Interviewer: The target is a serine protease gd N-terminal domain-containing protein from the gambiae species complex.

Target sequence: MDNNTKQPFGYVKLQGLRAYQAITLQIDMRIAAIVRKNNVGSISLYKSTSQTVRDIKKNKPAWYRVNFPYKNILPSVVAIRVNGRTICAGRRASNTESSISLQHTIYPSV

Starting nanobody: QVQLVESGGGLVQPGRSLRLSCAASGYTISNDPVAWYRQAPGKQRELVASIIPGEPIDYADSVKGRFTISRDNGKNTVYLQMNSLKPEDTAVYYCNVNFNSYWGQGTQVTVSS

The two are predicted to dock like this:
Amino acid sequence: MDNNTKQPFGYVKLQGLRAYQAITLQIDMRIAAIVRKNNVGSISLYKSTSQTVRDIKKNKPAWYRVNFPYKNILPSVVAIRVNGRTICAGRRASNTESSISLQHTIYPSV
Amino acid sequence: QVQLVESGGGLVQPGRSLRLSCAASGYTISNDPVAWYRQAPGKQRELVASIIPGEPIDYADSVKGRFTISRDNGKNTVYLQMNSLKPEDTAVYYCNVNFNSYWGQGTQVTVSS
Repeated sequence: MDNNTKQPFGYVKLQGLRAYQAITLQIDMRIAAIVRKNNVGSISLYKSTSQTVRDIKKNKPAWYRVNFPYKNILPSVVAIRVNGRTICAGRRASNTESSISLQHTIYPSV
Repeated sequence: QVQLVESGGGLVQPGRSLRLSCAASGYTISNDPVAWYRQAPGKQRELVASIIPGEPIDYADSVKGRFTISRDNGKNTVYLQMNSLKPEDTAVYYCNVNFNSYWGQGTQVTVSS
């Protein structure tokens, strides 16, 4: 995101997914702030799970919203993984920053 | 401070058309993703149409070919043109801006003979 005042969340587009197994998105981030257990952020789907699974079966992308814990102190992405496979890597962690790991899993029906 | 106000809903006969509007205030829509969702009684809210800049416009299968999402950035407004309405389209329709960040109050659409 550029110099935009709308920086309290991010989004992720996943293309080429397969609907015959569970899909786990993991996002590891760093933040220069104390991270409280009840305010670590979250990952959610843009559409419902059923609409997203139907999209995946049609070779359409899955869109995720990533909510950050604080508005004024933004985290940096360290890695994005899908089913354990790294699809995006950022800067290395430093010992002066707190870590956040967020995860979301789609469980396709049968 | 951010307000989305939907209008244009109502009671219509099957086969007729309605045009929904969503006017934003306290926020400039510009290049943000916009969407319309609907929720019928006893059902989960579902995405009906969505514009994500740089992506093909997305429609639910049940409305493709009948509904058209558009926007007018000069008027800071999002639209949903709904043609060939069916009883199954009866729902409360919600405007959504900025990837589910802001929601309108909803406008009722009822299609009944």

Designer: All structures and binding effects here are computed rather than measured, so they may be mistaken.

Interviewer: Numbering each chain sequentially, what does I52N do in the nanobody's CDR2?

Designer: It ranks far lower than the starting design, our reference. Ile52 rests against the target's Tyr46 and Trp63, while the mutant has no reliable modelled placement. A small polar amide is probably a poor partner for those aromatic rings.

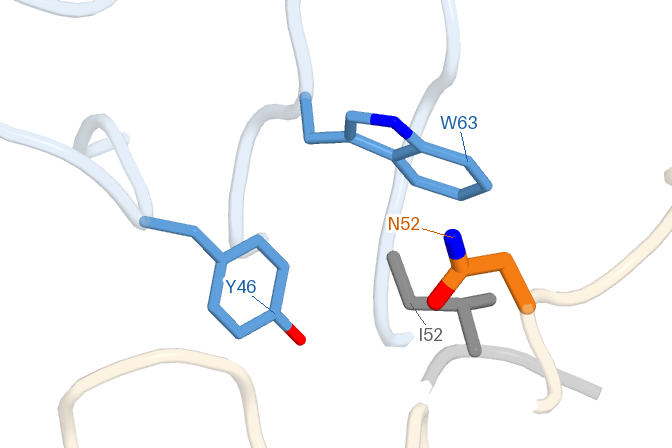
I52N, with the old side chain in gray, the new one in orange and the target's Tyr46 and Trp63 in blue. Dashes in these pictures mark polar contacts in a single prediction; the text goes by what most predictions agree on, which may be fewer bonds.

Interviewer: What about N100L, in CDR3?

Designer: This mutant ranks higher and becomes the reference. Asn100 touches the target's Tyr46 and hydrogen-bonds to its backbone. Leucine gives up that bond but lies against both Tyr46 and Arg65, while the binder's Glu55 loses some packing with the target's Lys13. A medium-sized nonpolar side chain seems to be worth more here than the hydrogen bond.

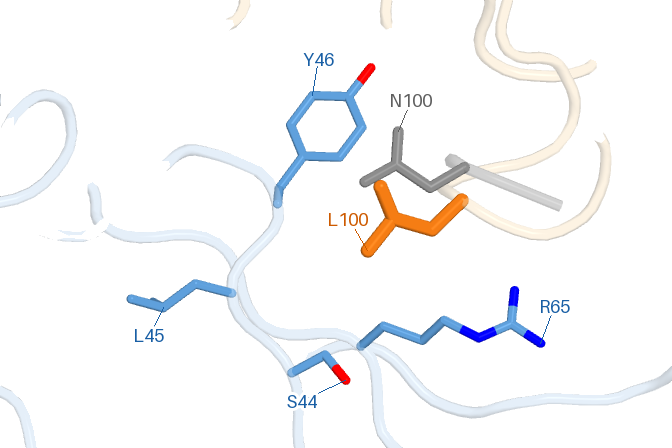
N100L beside the target's Ser44, Leu45, Tyr46 and Arg65.

Interviewer: How does Y27K+F99Y fare, in CDR1 and CDR3?

Designer: It ranks far lower, and its position on the target is uncertain. Tyr27 leans on the target's Lys6, so a lysine there could be repelled. Phe99 sits among the target's Phe9, Tyr11, Tyr46, Trp63 and Arg65, where an added hydroxyl may not fit. Either swap could be responsible.

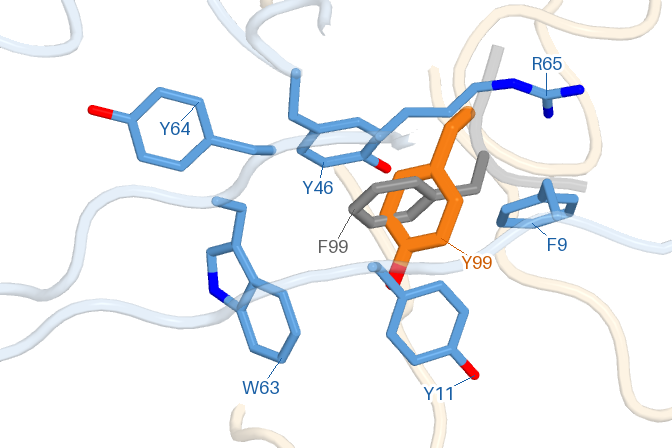
F99Y laid onto the reference pose, with the target's Phe9, Tyr11, Tyr46, Trp63, Tyr64 and Arg65.

Interviewer: And I52V+Y102L, in CDR2 and CDR3?

Designer: The pair ranks far below the reference, with no trustworthy binding arrangement. Valine is a carbon short of isoleucine and might cover the target's Tyr46 and Trp63 less well. Tyr102 only grazes the target's Thr5, Lys6 and Gln7, but its replacement may still contribute.

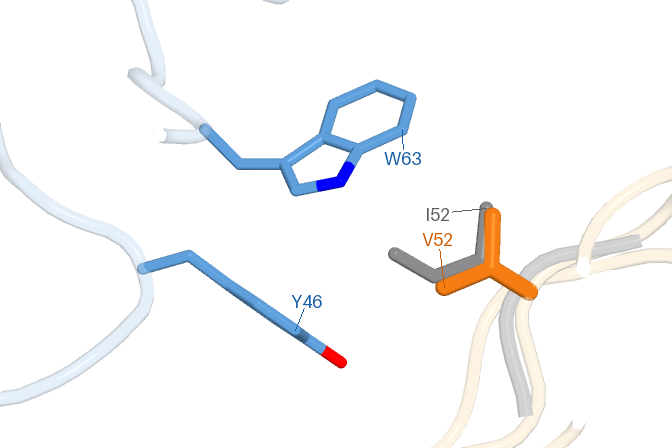
I52V laid onto the reference pose, near the target's Tyr46 and Trp63.

Interviewer: What happens with T28I+N98D, in CDR1 and CDR3?

Designer: It ranks higher, so the new reference carries both swaps along with N100L. Binder position 28 has no lasting target contact before or after. Asn98 touches the target's Phe9 and hydrogen-bonds through its backbone to Arg65. Asp98 keeps Phe9, loses that bond and forms a salt bridge with the target's Lys6, which the binder's Tyr102 now also rests against. The charge pairing is a plausible explanation, though the swaps come together and neither can take sole credit.

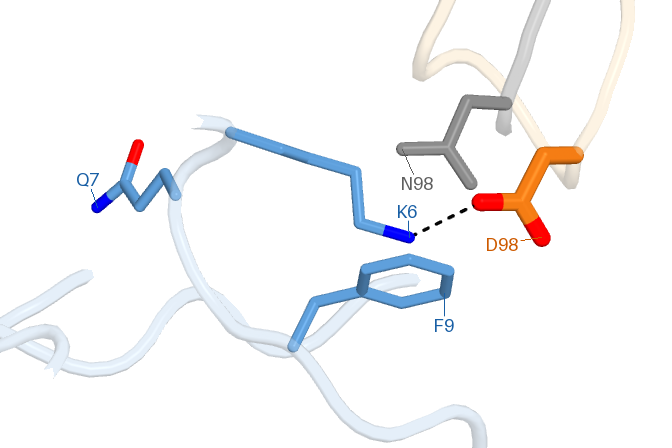
N98D with the target's Lys6, Gln7 and Phe9.

Interviewer: What does L100F do in CDR3?

Designer: It drops far down the ranking. Leu100 fits against the target's Tyr46 and Arg65, whereas the phenylalanine mutant cannot be placed with confidence. Both side chains are hydrophobic, which suggests that the larger, rigid ring has an unsuitable shape for this spot.

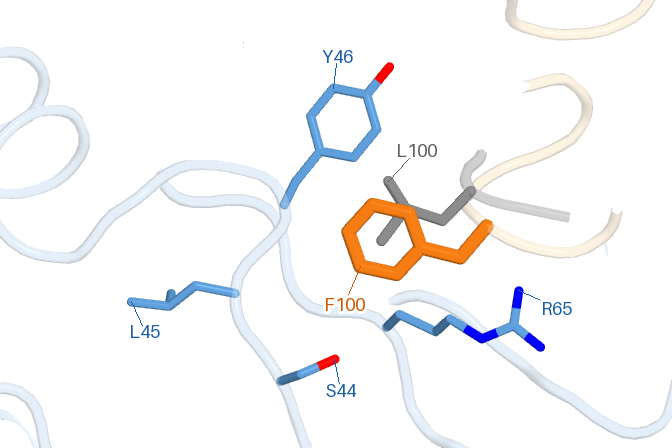
L100F near the target's Ser44, Leu45, Tyr46 and Arg65.

Interviewer: How about the neighboring swaps L100P+S101L?

Designer: Together they rank far lower, leaving no dependable model of the complex. In the reference, Leu100 meets the target's Tyr46 and Arg65, and Ser101 touches Lys6 and hydrogen-bonds to Arg65. Proline could distort the loop, and leucine lacks serine's hydroxyl, but I cannot separate those effects.

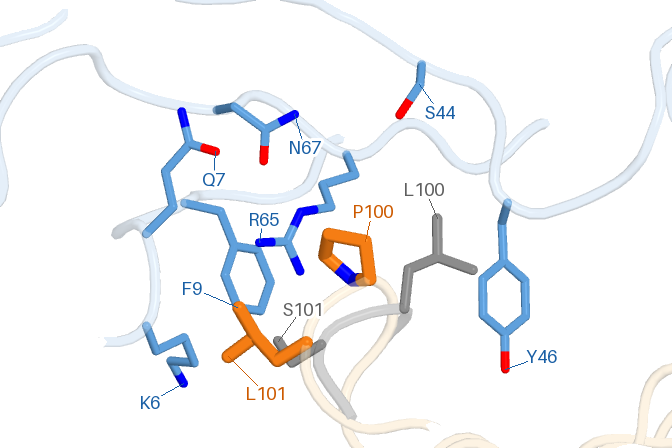
L100P+S101L laid onto the reference pose, with the target's Lys6, Phe9, Tyr46 and Arg65.

Interviewer: What comes of D98G, also in CDR3?

Designer: This mutant ranks far lower and has no convincing docked position. Glycine has no side chain to replace Asp98's salt bridge with the target's Lys6 or its contact with Phe9. It may loosen the loop as well, so the drop need not reflect charge alone.

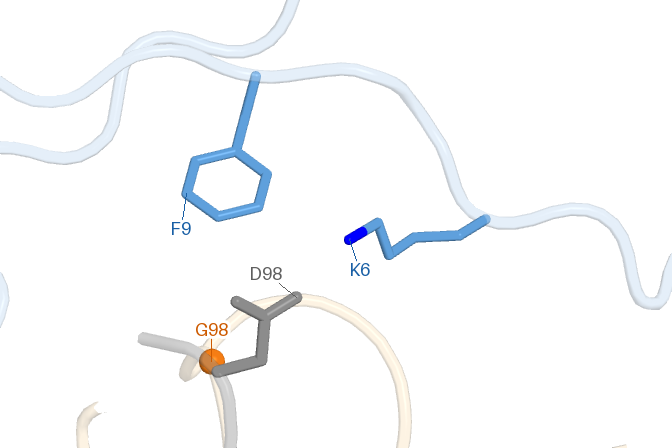
D98G laid onto the reference pose, beside the target's Lys6 and Phe9.

Interviewer: Where does E55I+F99I land, with swaps in CDR2 and CDR3?

Designer: Far lower than the reference, and how it would sit is unclear. Glu55 forms a salt bridge with the target's Lys13 and touches Trp63. Phe99 nestles in the target's aromatic cluster, now including Tyr64. The mutant removes both a matching charge and a broad ring, and either loss could matter.

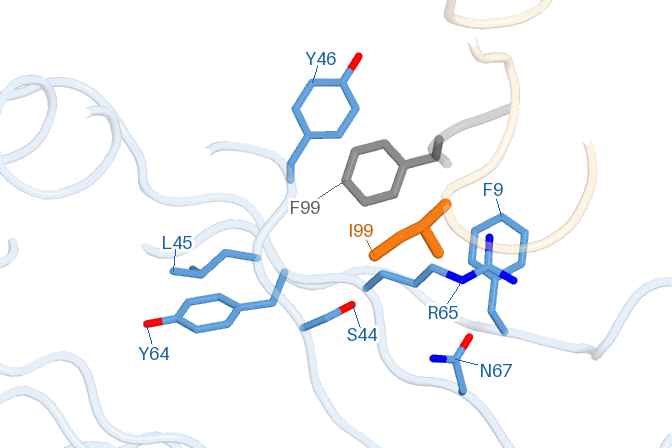
F99I laid onto the reference pose, with the target's Phe9, Tyr46, Tyr64 and Arg65.

Interviewer: And P33V+N96D, in CDR1 and CDR3?

Designer: That combination ranks far lower, with no well-defined complex. Pro33 makes no consistent target contact and Asn96 only brushes the target's Tyr46, so the contacts do not explain the drop. Altered loop shape or a poorly accommodated charge are only guesses.

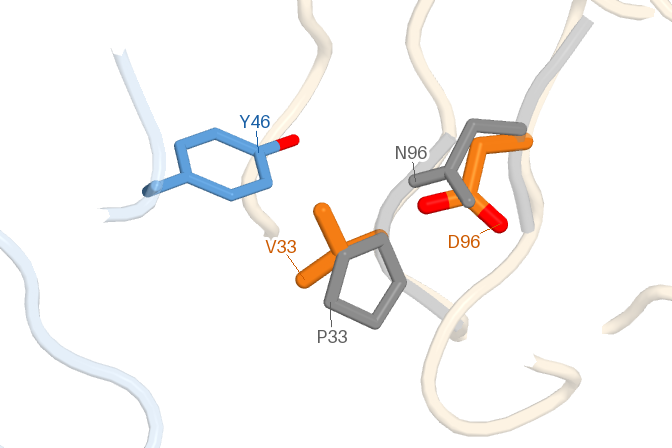
P33V+N96D laid onto the reference pose, near the target's Tyr46.

Interviewer: What is the effect of S50Y, in CDR2?

Designer: A much lower rank. Ser50 touches the target's Tyr46 and hydrogen-bonds to it. Tyrosine reaches both Tyr46 and Lys47, but the hydrogen bond disappears and the binder's Ile52 loses its contact with Tyr46. The big ring appears to crowd a site that suits a small polar residue.

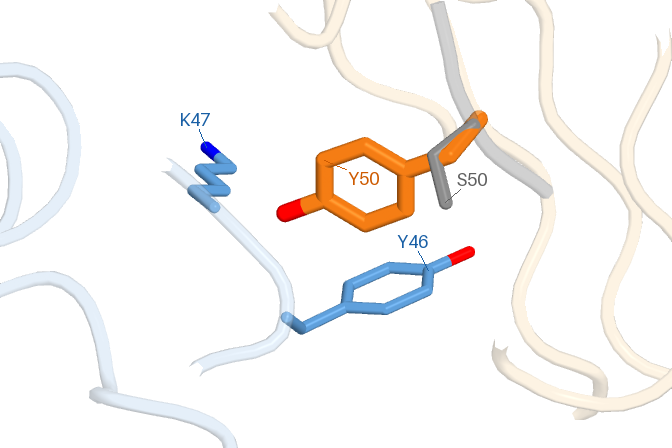
S50Y with the target's Tyr46 and Lys47.

Interviewer: How does L100G compare, in CDR3?

Designer: It ranks far lower. Where leucine lies against the target's Tyr46 and Arg65, glycine hardly reaches Arg65. Asp98 gains a backbone hydrogen bond to Arg65, but Ser50 loses its bond to Tyr46, and Phe99 loses its packing against Tyr64 and Arg65. Leucine therefore seems to help keep other binder residues seated.

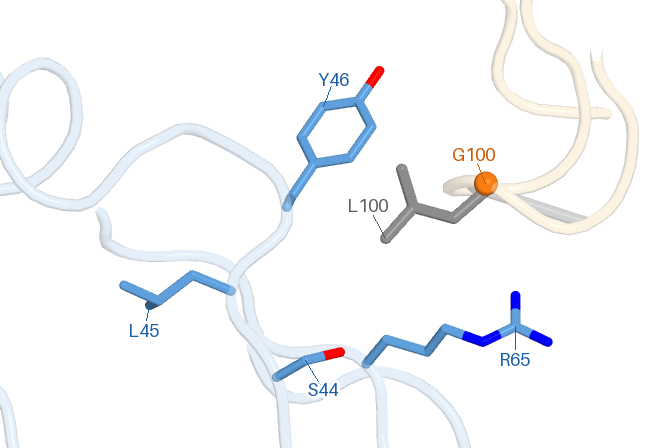
L100G beside the target's Ser44, Leu45, Tyr46 and Arg65.

Interviewer: What about I52M+D98L, in CDR2 and CDR3?

Designer: The mutant falls far below the reference in rank, and its placement is unresolved. Flexible methionine may not reproduce isoleucine's fit against the target's Tyr46 and Trp63. Leucine could still touch the target's Phe9 but cannot form a salt bridge with Lys6. Their separate costs are unknown.

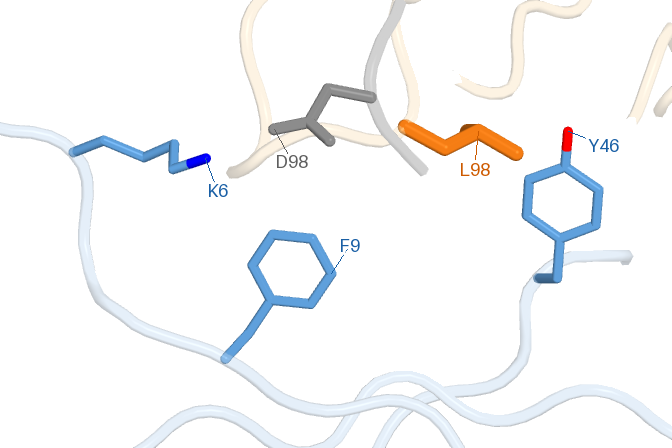
D98L laid onto the reference pose, with the target's Lys6, Phe9 and Tyr46.

Interviewer: And L100R, in CDR3?

Designer: It ranks lower. Arginine touches the target's Tyr46 and hydrogen-bonds to its backbone, as the original asparagine does, but lacks leucine's contact with Arg65. Its long stem may preserve some packing, while its positive charge is probably unwelcome near that target arginine.

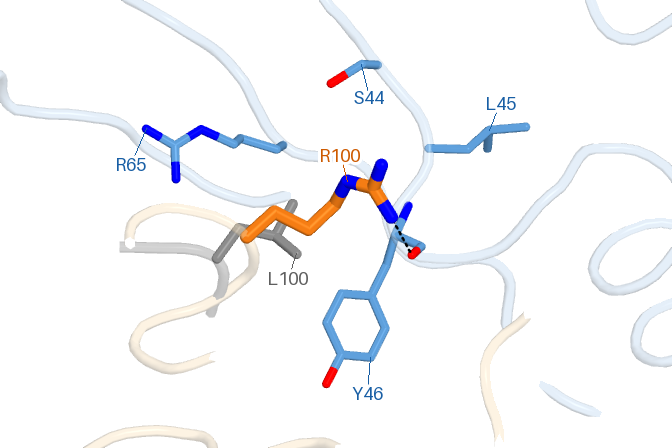
L100R near the target's Ser44, Leu45, Tyr46 and Arg65.

Interviewer: What do A35G+S101Y do, in CDR1 and CDR3?

Designer: They rank far lower. Glycine loses Ala35's faint contact with the target's Tyr46. Tyr101 spreads over the target's Lys6, Gln7, Phe9 and Arg65, exchanging serine's hydrogen bond to Arg65 for one to the Gln7 backbone. Meanwhile Ser50 loses its bond to Tyr46, Phe99 loses packing with Tyr64 and Arg65, and the binder's Lys64 nears the target's like-charged Lys58. The new contacts apparently fail to offset this disturbance, which either swap might cause.

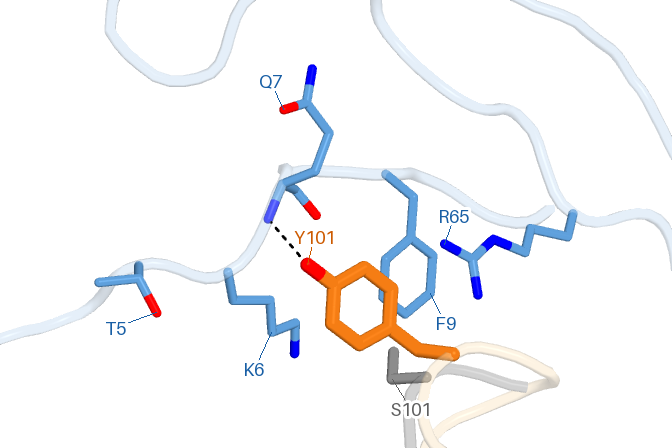
S101Y with the target's Thr5, Lys6, Gln7, Phe9 and Arg65.

Interviewer: How does P33I fare, in CDR1?

Designer: It ranks about level with the reference and is not kept. Unlike proline, isoleucine reaches the target's Tyr11, and the binder's Tyr102 picks up a contact with the target's Asn3. Extra contact evidently need not improve predicted binding. The position does seem to tolerate a branched nonpolar residue, which casts some suspicion on N96D in the earlier pair.

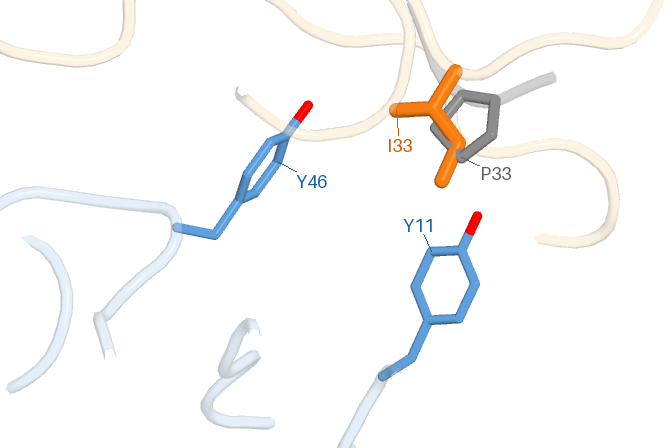
P33I beside the target's Tyr11 and Tyr46.

Interviewer: And Y102F, in CDR3?

Designer: The rank is essentially unchanged, so the reference keeps tyrosine. Both rings lie against the target's Lys6, and phenylalanine also touches Asn4. The hydroxyl appears dispensable.

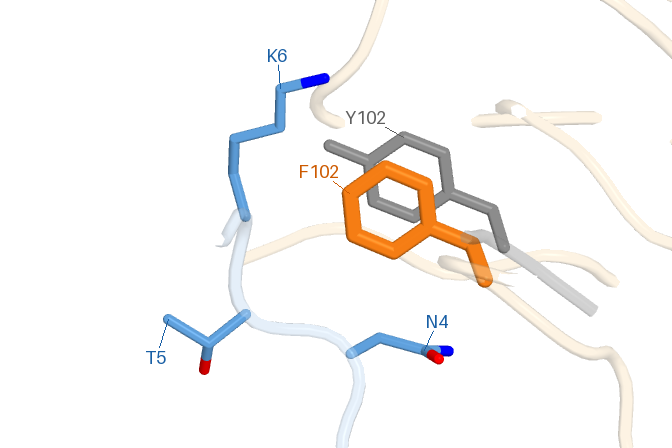
Y102F with the target's Asn4, Thr5 and Lys6.

Interviewer: What happens with D98N+L100R, both in CDR3?

Designer: This mutant ranks lower. Asn98 loses the target's Lys6 and Phe9 and only skims Arg65, and the binder's Tyr102 also leaves Lys6. Arg100 again touches Tyr46 and bonds to its backbone, without leucine's Arg65 contact. Since L100R alone also ranks lower, this says little about aspartate's own contribution.

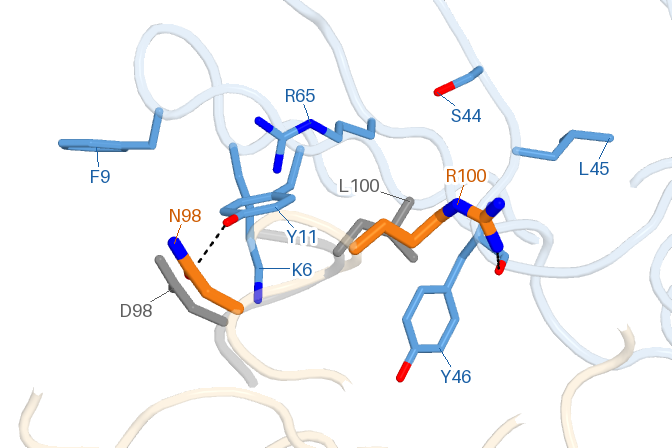
D98N+L100R with the target's Lys6, Phe9, Tyr11, Tyr46 and Arg65.

Interviewer: Which design comes out best overall?

Designer: The one carrying T28I+N98D+N100L. It ranks higher than the starting nanobody, and its predicted interface is moderately confident.

Final sequence: QVQLVESGGGLVQPGRSLRLSCAASGYIISNDPVAWYRQAPGKQRELVASIIPGEPIDYADSVKGRFTISRDNGKNTVYLQMNSLKPEDTAVYYCNVDFLSYWGQGTQVTVSS

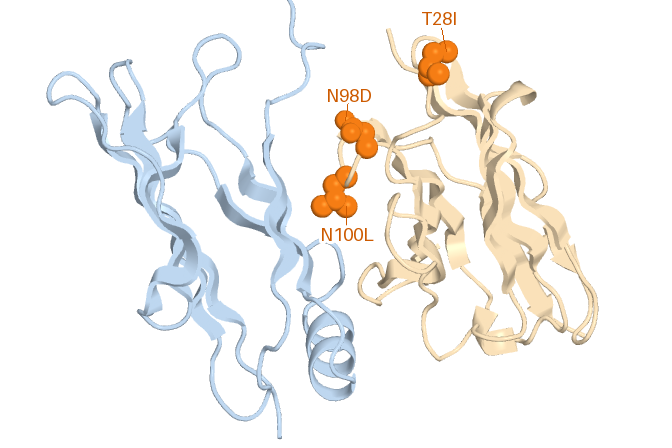
The final complex, with the target in pale blue, the binder in pale orange and the side chains changed by T28I+N98D+N100L as orange spheres.

Interviewer: So what does this target want from a binder?

Designer: The predictions favor closely fitted nonpolar side chains on its aromatic patch. The binder's Phe99 lies among the target's Phe9, Tyr11, Tyr46, Trp63, Tyr64 and Arg65, although it is only ever swapped alongside another residue. Ile52 covers Tyr46 and Trp63, and leucine is the best residue tried at binder position 100, against Tyr46 and Arg65.

Small hydroxyl side chains suit binder positions 50 and 101, hydrogen-bonding to the target's Tyr46 and Arg65 respectively. The nanobody's framework helps too: Tyr37 bonds to the Tyr46 backbone, and Leu47 rests against the target's Tyr46 and Lys47.

Around that core, acidic binder residues meet the target's lysines: Asp98 with Lys6, Glu55 with Lys13, Asp58 with Lys47 and Lys60, and Asp61 with Lys58. Binder positions 33 and 102 allow conservative or nonpolar swaps such as P33I and Y102F.

The predictions argue against a bulky ring at binder position 50 or 100, glycine at 98 or 100, a polar amide at 52 and a positive charge at 100. Above all, they disfavor gaining new contacts at the expense of the fit around the target's Tyr46 and Arg65.